Q: What is the target, and where does the binder sit on it?

The target sequence: MRRILFCLFVFLSTACKSGTVYINSNKIIEQYHGATGKKQAFLNQAKIWQANLDSLTAEMQAVKGAQAAAKEQQLLQYREAIQQKAQAEEARVSQEILTEINAYIKQYGKEKGYDFILGATDNGNIVYAAEGKDITEEVLAGLNKQYDQQHTAGK

The starting binder sequence: MNFFNFFRRAIKLIFIKDLVKRKARKNGNEEDVSEYLSAALRAAHDMSDEELDELIEELESELSD

The predicted pose of the binder on its target:
Amino acid sequence: MRRILFCLFVFLSTACKSGTVYINSNKIIEQYHGATGKKQAFLNQAKIWQANLDSLTAEMQAVKGAQAAAKEQQLLQYREAIQQKAQAEEARVSQEILTEINAYIKQYGKEKGYDFILGATDNGNIVYAAEGKDITEEVLAGLNKQYDQQHTAGK
Amino acid sequence: MNFFNFFRRAIKLIFIKDLVKRKARKNGNEEDVSEYLSAALRAAHDMSDEELDELIEELESELSD
């Protein structure tokens, strides 16, 4: 009786956590639904920017001399404005996405009892890991499930 | 890299689209602008960021002639 209970407790203790695991950081970022939606929103904005450039180019080609030169300057200024807006949007979106992903991973690591969750990059910062240490798929599935639930809650 | 590069790269492709259309009109290829543009964009899709910058500079130089 007491020997059986003691063996059961030891079994439960030895079945607990692994200390260090890793994720594929690029795969998480690329396949996170929050990232995908922000890319699509940017592409929709880019269509508007393209249409405005097409309009400015047509206006420039409809005039000559000093008027054409003035329109060309307007076109170049619009290109610079688009580039600055795209850089600002990239910075904002990147910070939001990394914040969302890191918050989920911190929660996940606490719940699972991991000591470290390492981010693997294409630069080869992780040279070797044993089988079963890659938790990318389960982290990505949980992250996307949380995101999808938060973005369908108005129905 | 791929995600964080996406925004700047998309803008470079917009600029290339505009420059290619302007070049095609300058050269009198208005009949097949769509086909010419599609070929140019397929080539640009596989370029590195540095190659895209070089293409933009080349197209701008050709338009200033």
């Amino acid at each position: 009786m007491r020997r059986i209970l003691f063996c059961l407790f030891v079994f439960l203790s030895t079945a607990c956590k692994s200390g260090t695991v890793y994720i594929n950081s690029n795969k998480i970022i690329e396949q996170y639904h929050g990232a995908t939606g922000k890319k699509q929103a940017f592409l929709n904005q880019a269509k508007i920017w393209q249409a405005n450039l097409d309009s400015l180019t047509a206006e420039m080609q409809a005039v000559k001399g000093a008027q054409a030169a003035a329109k060309e300057q307007q076109l170049l200024q619009y290109r610079e404005a688009i580039q600055q807006k795209a850089q600002a949007e990239e910075a904002r979106v990147s910070q939001e996405i990394l914040t969302e992903i890191n918050a989920y991973i911190k929660q996940y690591g606490k719940e699972k009892g991991y000591d470290f969750i390492l981010g693997a990059t294409d630069n080869g910062n992780i040279v070797y890991a044993a089988e079963g240490k890659d938790i990318t798929e389960e982290v990505l599935a949980g992250l996307n499930k949380q995101y999808d639930q938060q973005h369908t809650a108005g129905k | 890299m791929n995600f964080f590069n996406f925004f700047r790269r998309a803008i470079k492709l917009i600029f290339i689209k505009d420059l290619v259309k302007r070049k095609a009109r300058k050269n009198g290829n208005e009949e097949d602008v769509s086909e010419y543009l599609s070929a140019a964009l397929r080539a640009a899709h596989d370029m590195s960021d540095e190659e895209l910058d070089e293409l933009i500079e080349e197209l701008e130089s050709e338009l200033s002639d």

A: The target is an OmpH family outer membrane protein from Hymenobacter. Its site is helical, with nonpolar residues such as I29, F42, W49 and V93 among charged ones such as D54, R79 and E90. The 65-residue minibinder meets it mainly through its own first helix. All structures and binding outcomes here are computed predictions, not laboratory measurements.

Q: What does N5Q do? In the binder's first helix, N5 only grazes target E90.

A: The modelled interface is about as good as before. Q5 makes no lasting contact, although binder F15 picks up target I82. The starting binder remains the working design, on which candidates are built and against which they are judged.

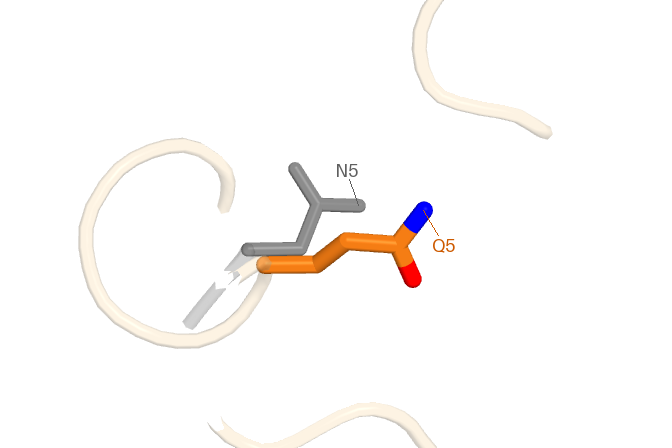
N5Q is shown with the old side chain gray and the new one orange; target residues, blue in close-ups, are too distant to appear here. Throughout, dashed lines are the polar contacts of just the one model drawn; the text counts only contacts that most of the models share.

Q: Binder I14 rests against target A46 and Q50. What about I14N?

A: This candidate is predicted to bind worse and is dropped. Its placement is too uncertain to describe contacts, but a polar amide probably makes a poor replacement for isoleucine's nonpolar surface.

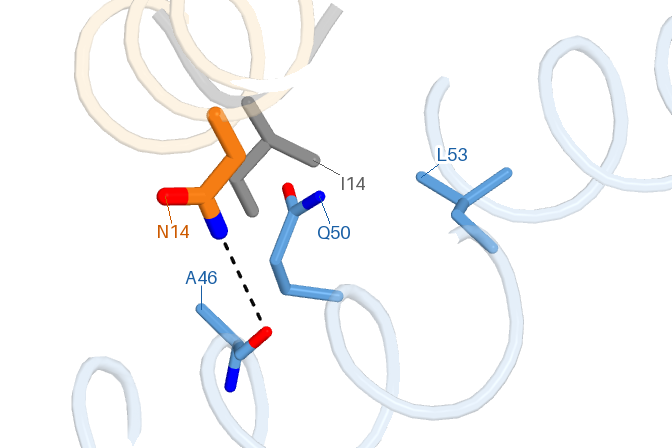
I14N is shown with target A46, Q50 and L53.

Q: And A10V, where the alanine touches target F42?

A: The modelled interface improves. Valine reaches both F42 and L43 on the target, so its extra methyl groups probably fill space over this hydrophobic patch. Binder R22 also gains target M60. A10V enters the working design.

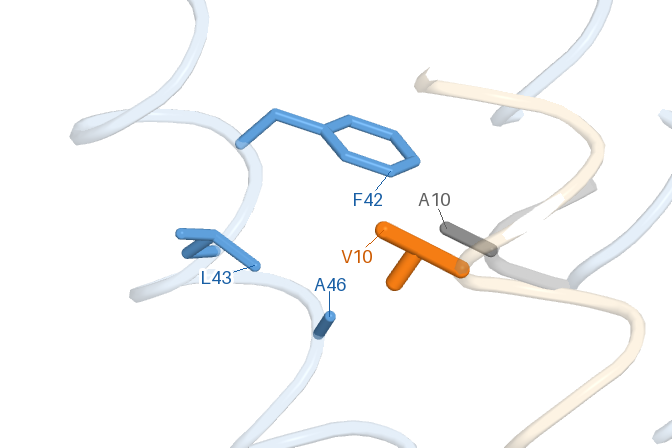
A10V is shown with target F42, L43 and A46.

Q: Binder K17 lies against target Q50. How does K17R fare?

A: It is predicted to bind better, and is kept. Arginine retains that contact and adds a salt bridge to target D54, plausibly because its longer side chain and broad charged tip reach the carboxylate more easily.

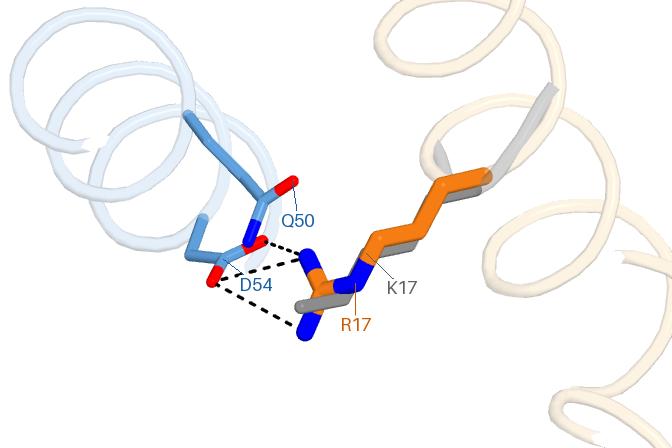
K17R is shown with target Q50 and D54.

Q: What about R22N? Binder R22 touches target T57 and M60, pairs with target E72, and sits near the like charge of target R79.

A: The prediction is essentially unchanged, so R22 stays. Asparagine touches and hydrogen-bonds to target T57 but gives up the other partners. Target R79 switches its salt bridge from binder E60 to binder D18, while binder F15 and D18 gain target Q83 and L53, respectively. Gains and losses may cancel.

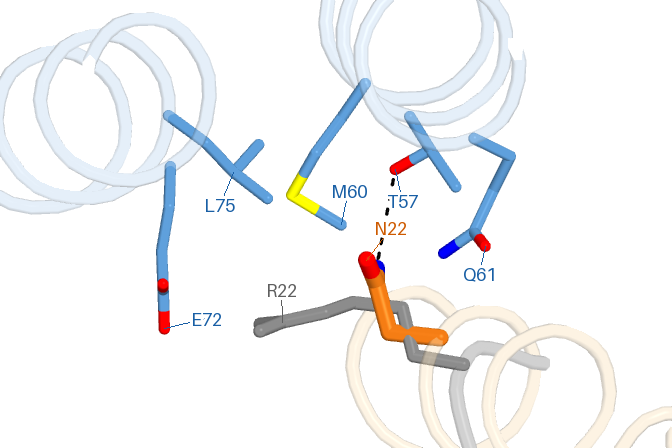
R22N is shown with target T57, M60, Q61, E72 and L75.

Q: Suppose F15Y and R17K come together. Binder F15 touches target L53 and R79, while R17 engages target Q50 and D54.

A: The modelled interface deteriorates sharply, and neither is kept. Tyrosine hydrogen-bonds to the backbone of target R79 but loses L53, and lysine keeps target Q50 without the D54 salt bridge. Undoing the arginine probably contributes, and the added hydroxyl may be costly to bury, but tyrosine's share is not isolated.

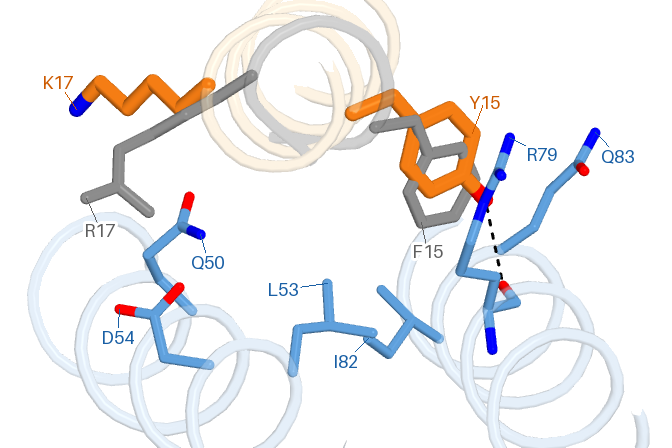
F15Y and R17K are shown with target Q50, L53, D54, R79, I82 and Q83.

Q: Binder F6 leans on target K39, F42 and L43. What follows from F6P?

A: It is predicted to be harmful, so F6 stays. Proline merely brushes target E90. Binder F7 and F15 gain target K39 and Q83, respectively, but binder F3 loses target A35, K39 and V93. Besides removing a ring, proline lacks a backbone hydrogen-bond donor and may distort the start of the helix.

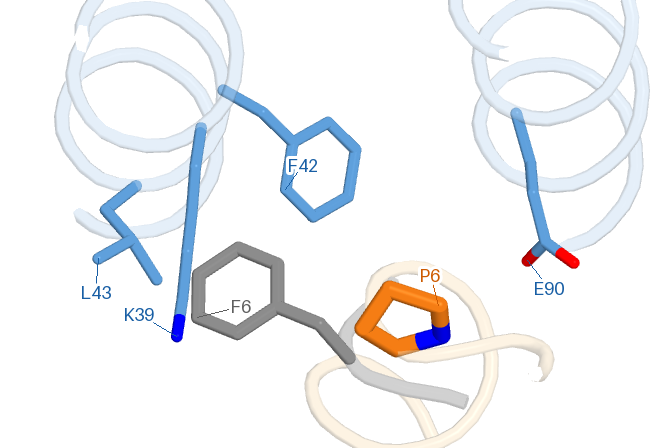
F6P is shown with target K39, F42, L43 and E90.

Q: How about R25F with V33E? Binder R25 touches target Q61, and V33, in the second helix, has no regular target partner.

A: The pair is predicted to be helpful, and both join the working design. F25 still lies against target Q61, and E33 stays off the interface. The only added contact is between binder F15 and target Q83. That does not clearly explain the gain, and neither substitution can be credited alone.

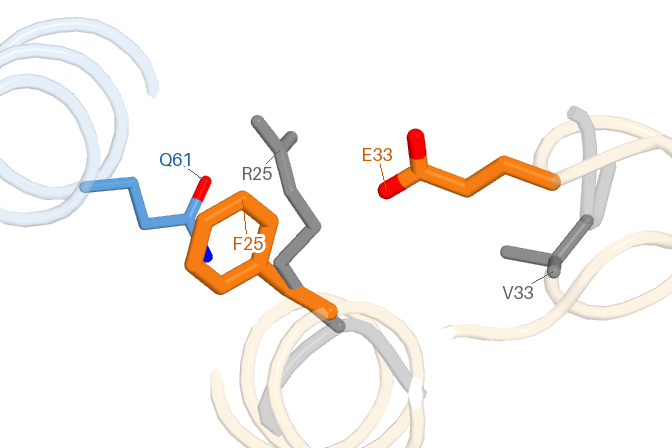
R25F and V33E are shown with target Q61.

Q: Binder I11 nestles among target F42, W49, I82 and A86. What does I11V do?

A: It is predicted to be harmless, with no advantage, so I11 remains. The smaller valine keeps only target I82; binder F3 also loses target I97, and binder I14 loses target Q50. The contacts do not explain why this costs so little.

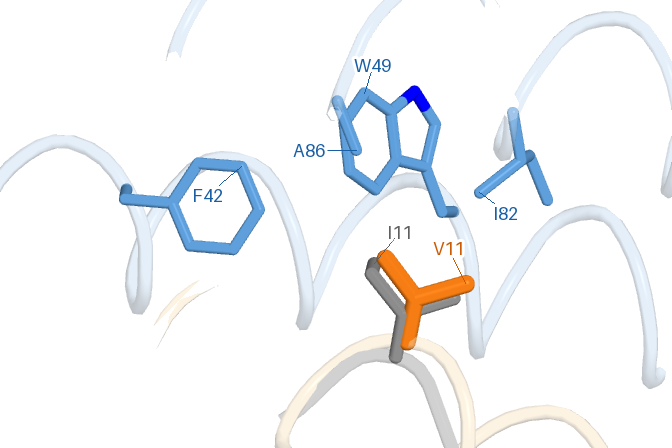
I11V is shown with target F42, W49, I82 and A86.

Q: And M1Y, in the binder's opening loop, where methionine skims target E30?

A: Predicted binding stays about level. Tyrosine finds no stable partner, perhaps because the chain end is mobile. The working design keeps M1.

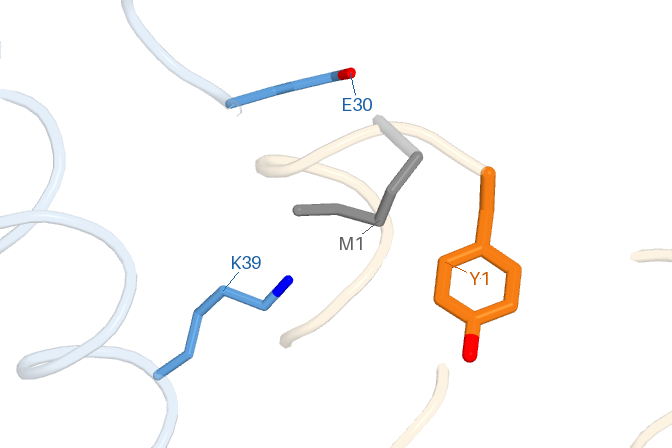
M1Y is shown with target E30 and K39.

Q: What about F15V with R17Q? Binder F15 now touches target R79, I82 and Q83, and R17 still engages target Q50 and D54.

A: This candidate is predicted to bind worse and is set aside. Valine retains only target R79, while glutamine hydrogen-bonds to target Q50 but cannot form the salt bridge. Binder I11 trades target I82 for Q83, and binder F7 gains target E89. The lost ring, the lost charge or both could be responsible.

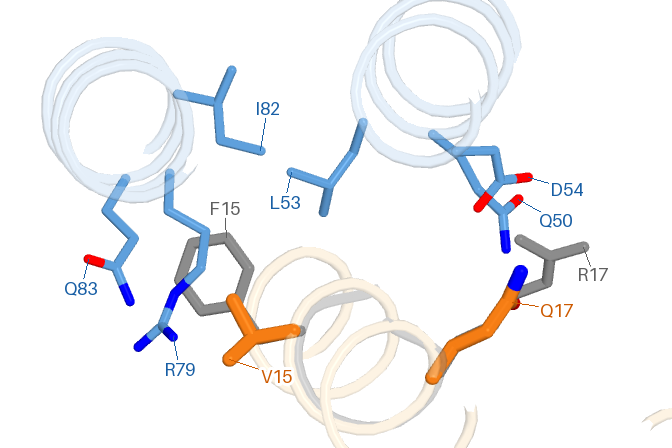
F15V and R17Q are shown with target Q50, L53, D54, R79, I82 and Q83.

Q: What happens with I14L and Y36L? Binder I14 meets target A46 and Q50, while Y36, in the second helix, has no lasting target contact.

A: The modelled interface improves, and both are carried forward. L14 leaves target A46 and fits against W49, Q50, L53 and I82, while binder L36 stays clear of the target. Leucine branches farther from the backbone than isoleucine, which may suit this largely hydrophobic patch, though a contribution from Y36L cannot be excluded.

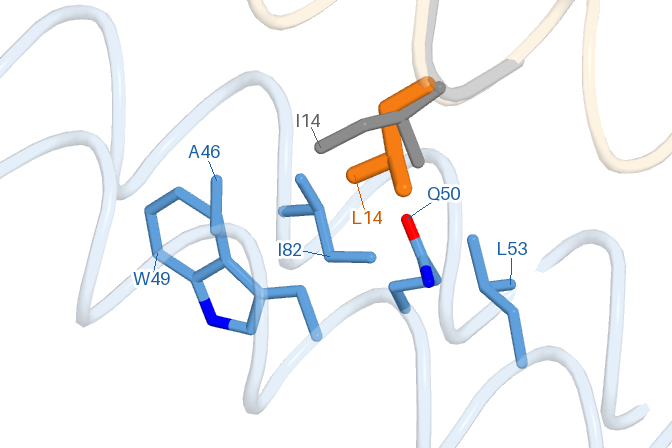
I14L is shown with target A46, W49, Q50, L53 and I82.

Q: With L14 in place, how does I11V fare? The isoleucine still touches target F42, W49, I82 and A86.

A: The prediction hardly moves, and I11 stays. Valine holds target F42 and I82, suggesting that a smaller nonpolar side chain is enough here.

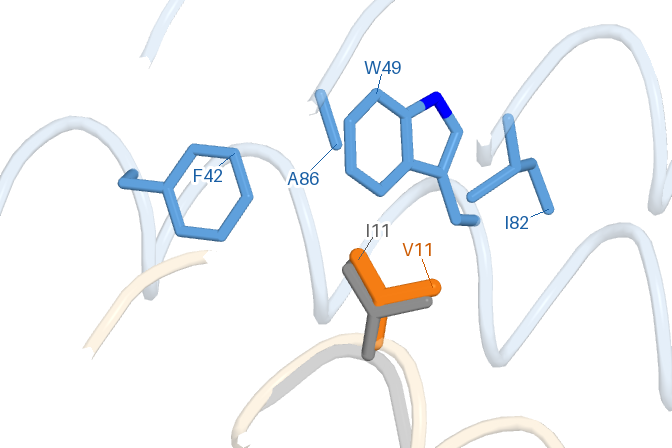
I11V is shown with target F42, W49, I82 and A86.

Q: Binder N5 now has no consistent target partner. What about N5T?

A: It is predicted to be neutral and is not adopted. Threonine finds no partner either, which may be why little changes, although binder F4 gains target L98.

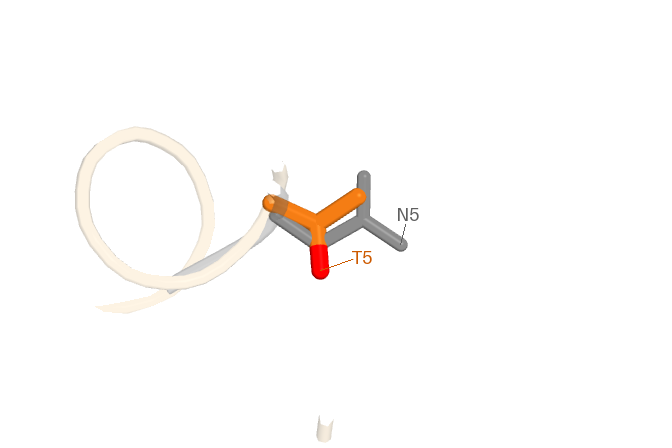
N5T is shown with no target residue near enough to draw.

Q: And E57A, at a position in the binder's third helix that does not engage the target?

A: The modelled interface holds steady. Alanine is likewise out of contact, so this charge seems dispensable. The working design retains E57.

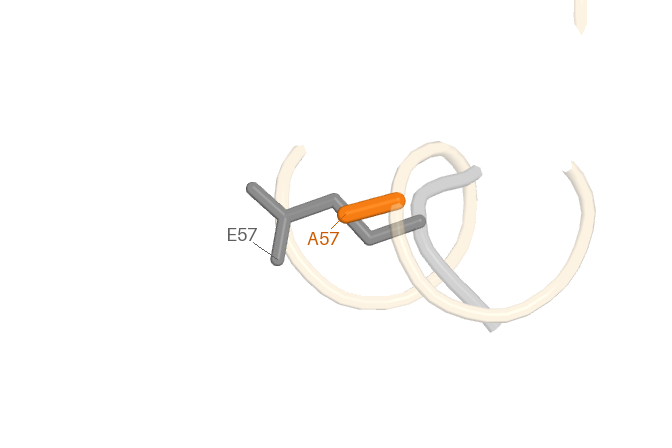
E57A is shown with no target residue near enough to draw.

Q: Binder F3 sits among target I29, A35, K39 and V93, and K21 forms a salt bridge with target D54. What do F3L and K21E do together?

A: The modelled interface deteriorates, so both are discarded. Leucine keeps only target K39, and glutamate puts a negative charge beside target D54. Binder F6 also loses target F42, and binder I11 loses target I82. Reduced packing and charge repulsion are both plausible causes, and this candidate cannot separate them.

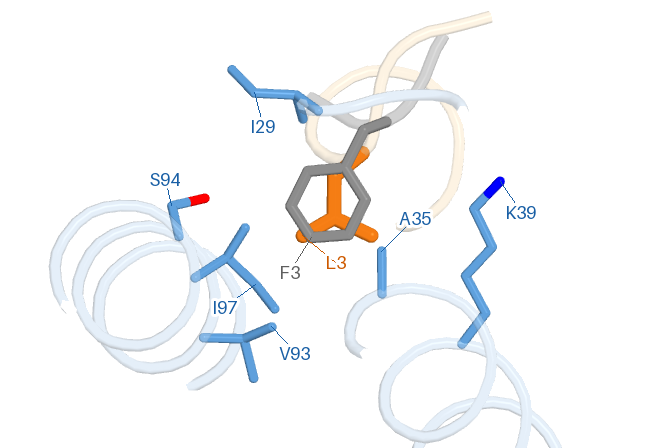
F3L is shown with target I29, A35, K39, V93, S94 and I97.

Q: What if I11V comes with R42E? Binder I11 contacts target F42, W49, I82 and A86, while R42, in the second helix, is off the interface.

A: Together they are predicted to be harmless, but offer no gain and are not kept. Valine again touches target F42 and I82, and binder E42 has no target partner. Both positions appear to tolerate these changes.

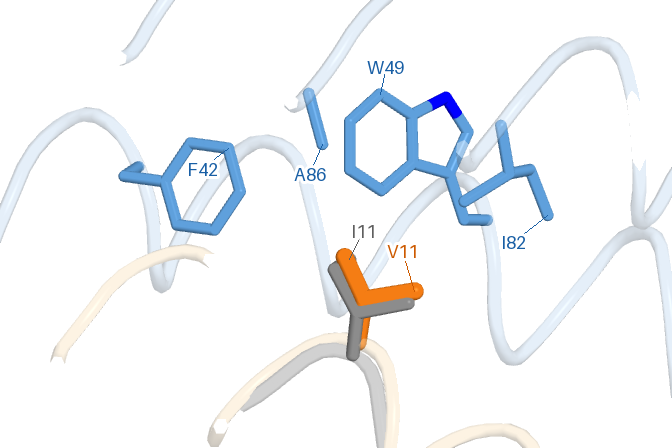
I11V is shown with target F42, W49, I82 and A86.

Q: How about N5T with D18T? Binder N5 lacks a lasting target contact, and D18 hydrogen-bonds to target T57.

A: Predicted binding is much the same, and the working design stands. T5 stays out of contact, while T18 only grazes target L53, T57 and L75. Binder K21 touches target D54 without its salt bridge, and binder R22 loses target T57. These polar interactions may contribute little in this setting.

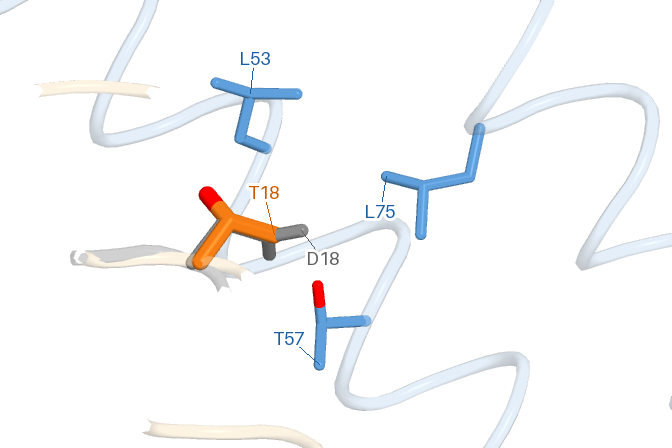
D18T is shown with target L53, T57 and L75.

Q: Binder A43, in the second helix, has no regular contact with the target. What does A43K do?

A: It leaves the modelled interface about as it is and is not adopted. Lysine finds no target partner, so its charge probably has little to act on.

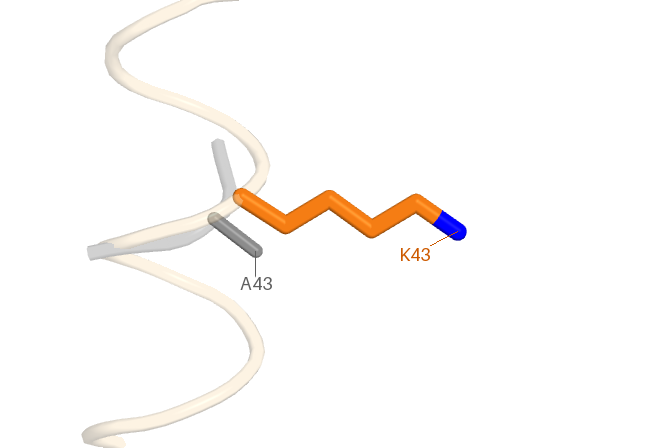
A43K is shown with no target residue near enough to draw.

Q: Which design comes out best overall?

A: It is the working design carrying A10V, I14L, K17R, R25F, V33E and Y36L. It is predicted to bind far better than the starting binder, and its interface is modelled with confidence.

Its sequence: MNFFNFFRRVIKLLFIRDLVKRKAFKNGNEEDESELLSAALRAAHDMSDEELDELIEELESELSD

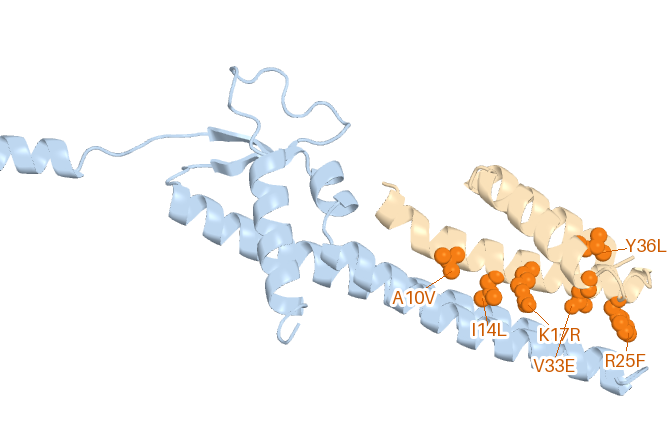
The whole final complex is shown with the target pale blue, the binder pale orange and side chains that differ from the start as orange spheres.

Q: So what does this target want from a binder?

A: The predictions favor a helix with a long hydrophobic face. Binder F3, F4, F6 and F7 cover the region around target I29, K39, F42 and V93, though F4 and F7 are never varied. Valine is favored over alanine at binder position 10, and isoleucine or valine serves at 11. Leucine at 14 reaches target W49, L53 and I82, and phenylalanine at 15 lies against target R79 and I82, although the evidence for both comes from paired substitutions.

Near target D54, the predictions favor positive charge, especially arginine at binder position 17, with K21 alongside. Binder R8, R22 and E60 pair with target E90, E72 and R79, respectively, though R22 appears replaceable, as does binder D18. Substitutions away from the interface make little predicted difference when tried alone.

The predictions argue against proline at binder position 6 and asparagine at 14. With less certainty about individual blame, they also disfavor shrinking F3 or F15, adding a hydroxyl to F15, and placing a negative charge beside target D54.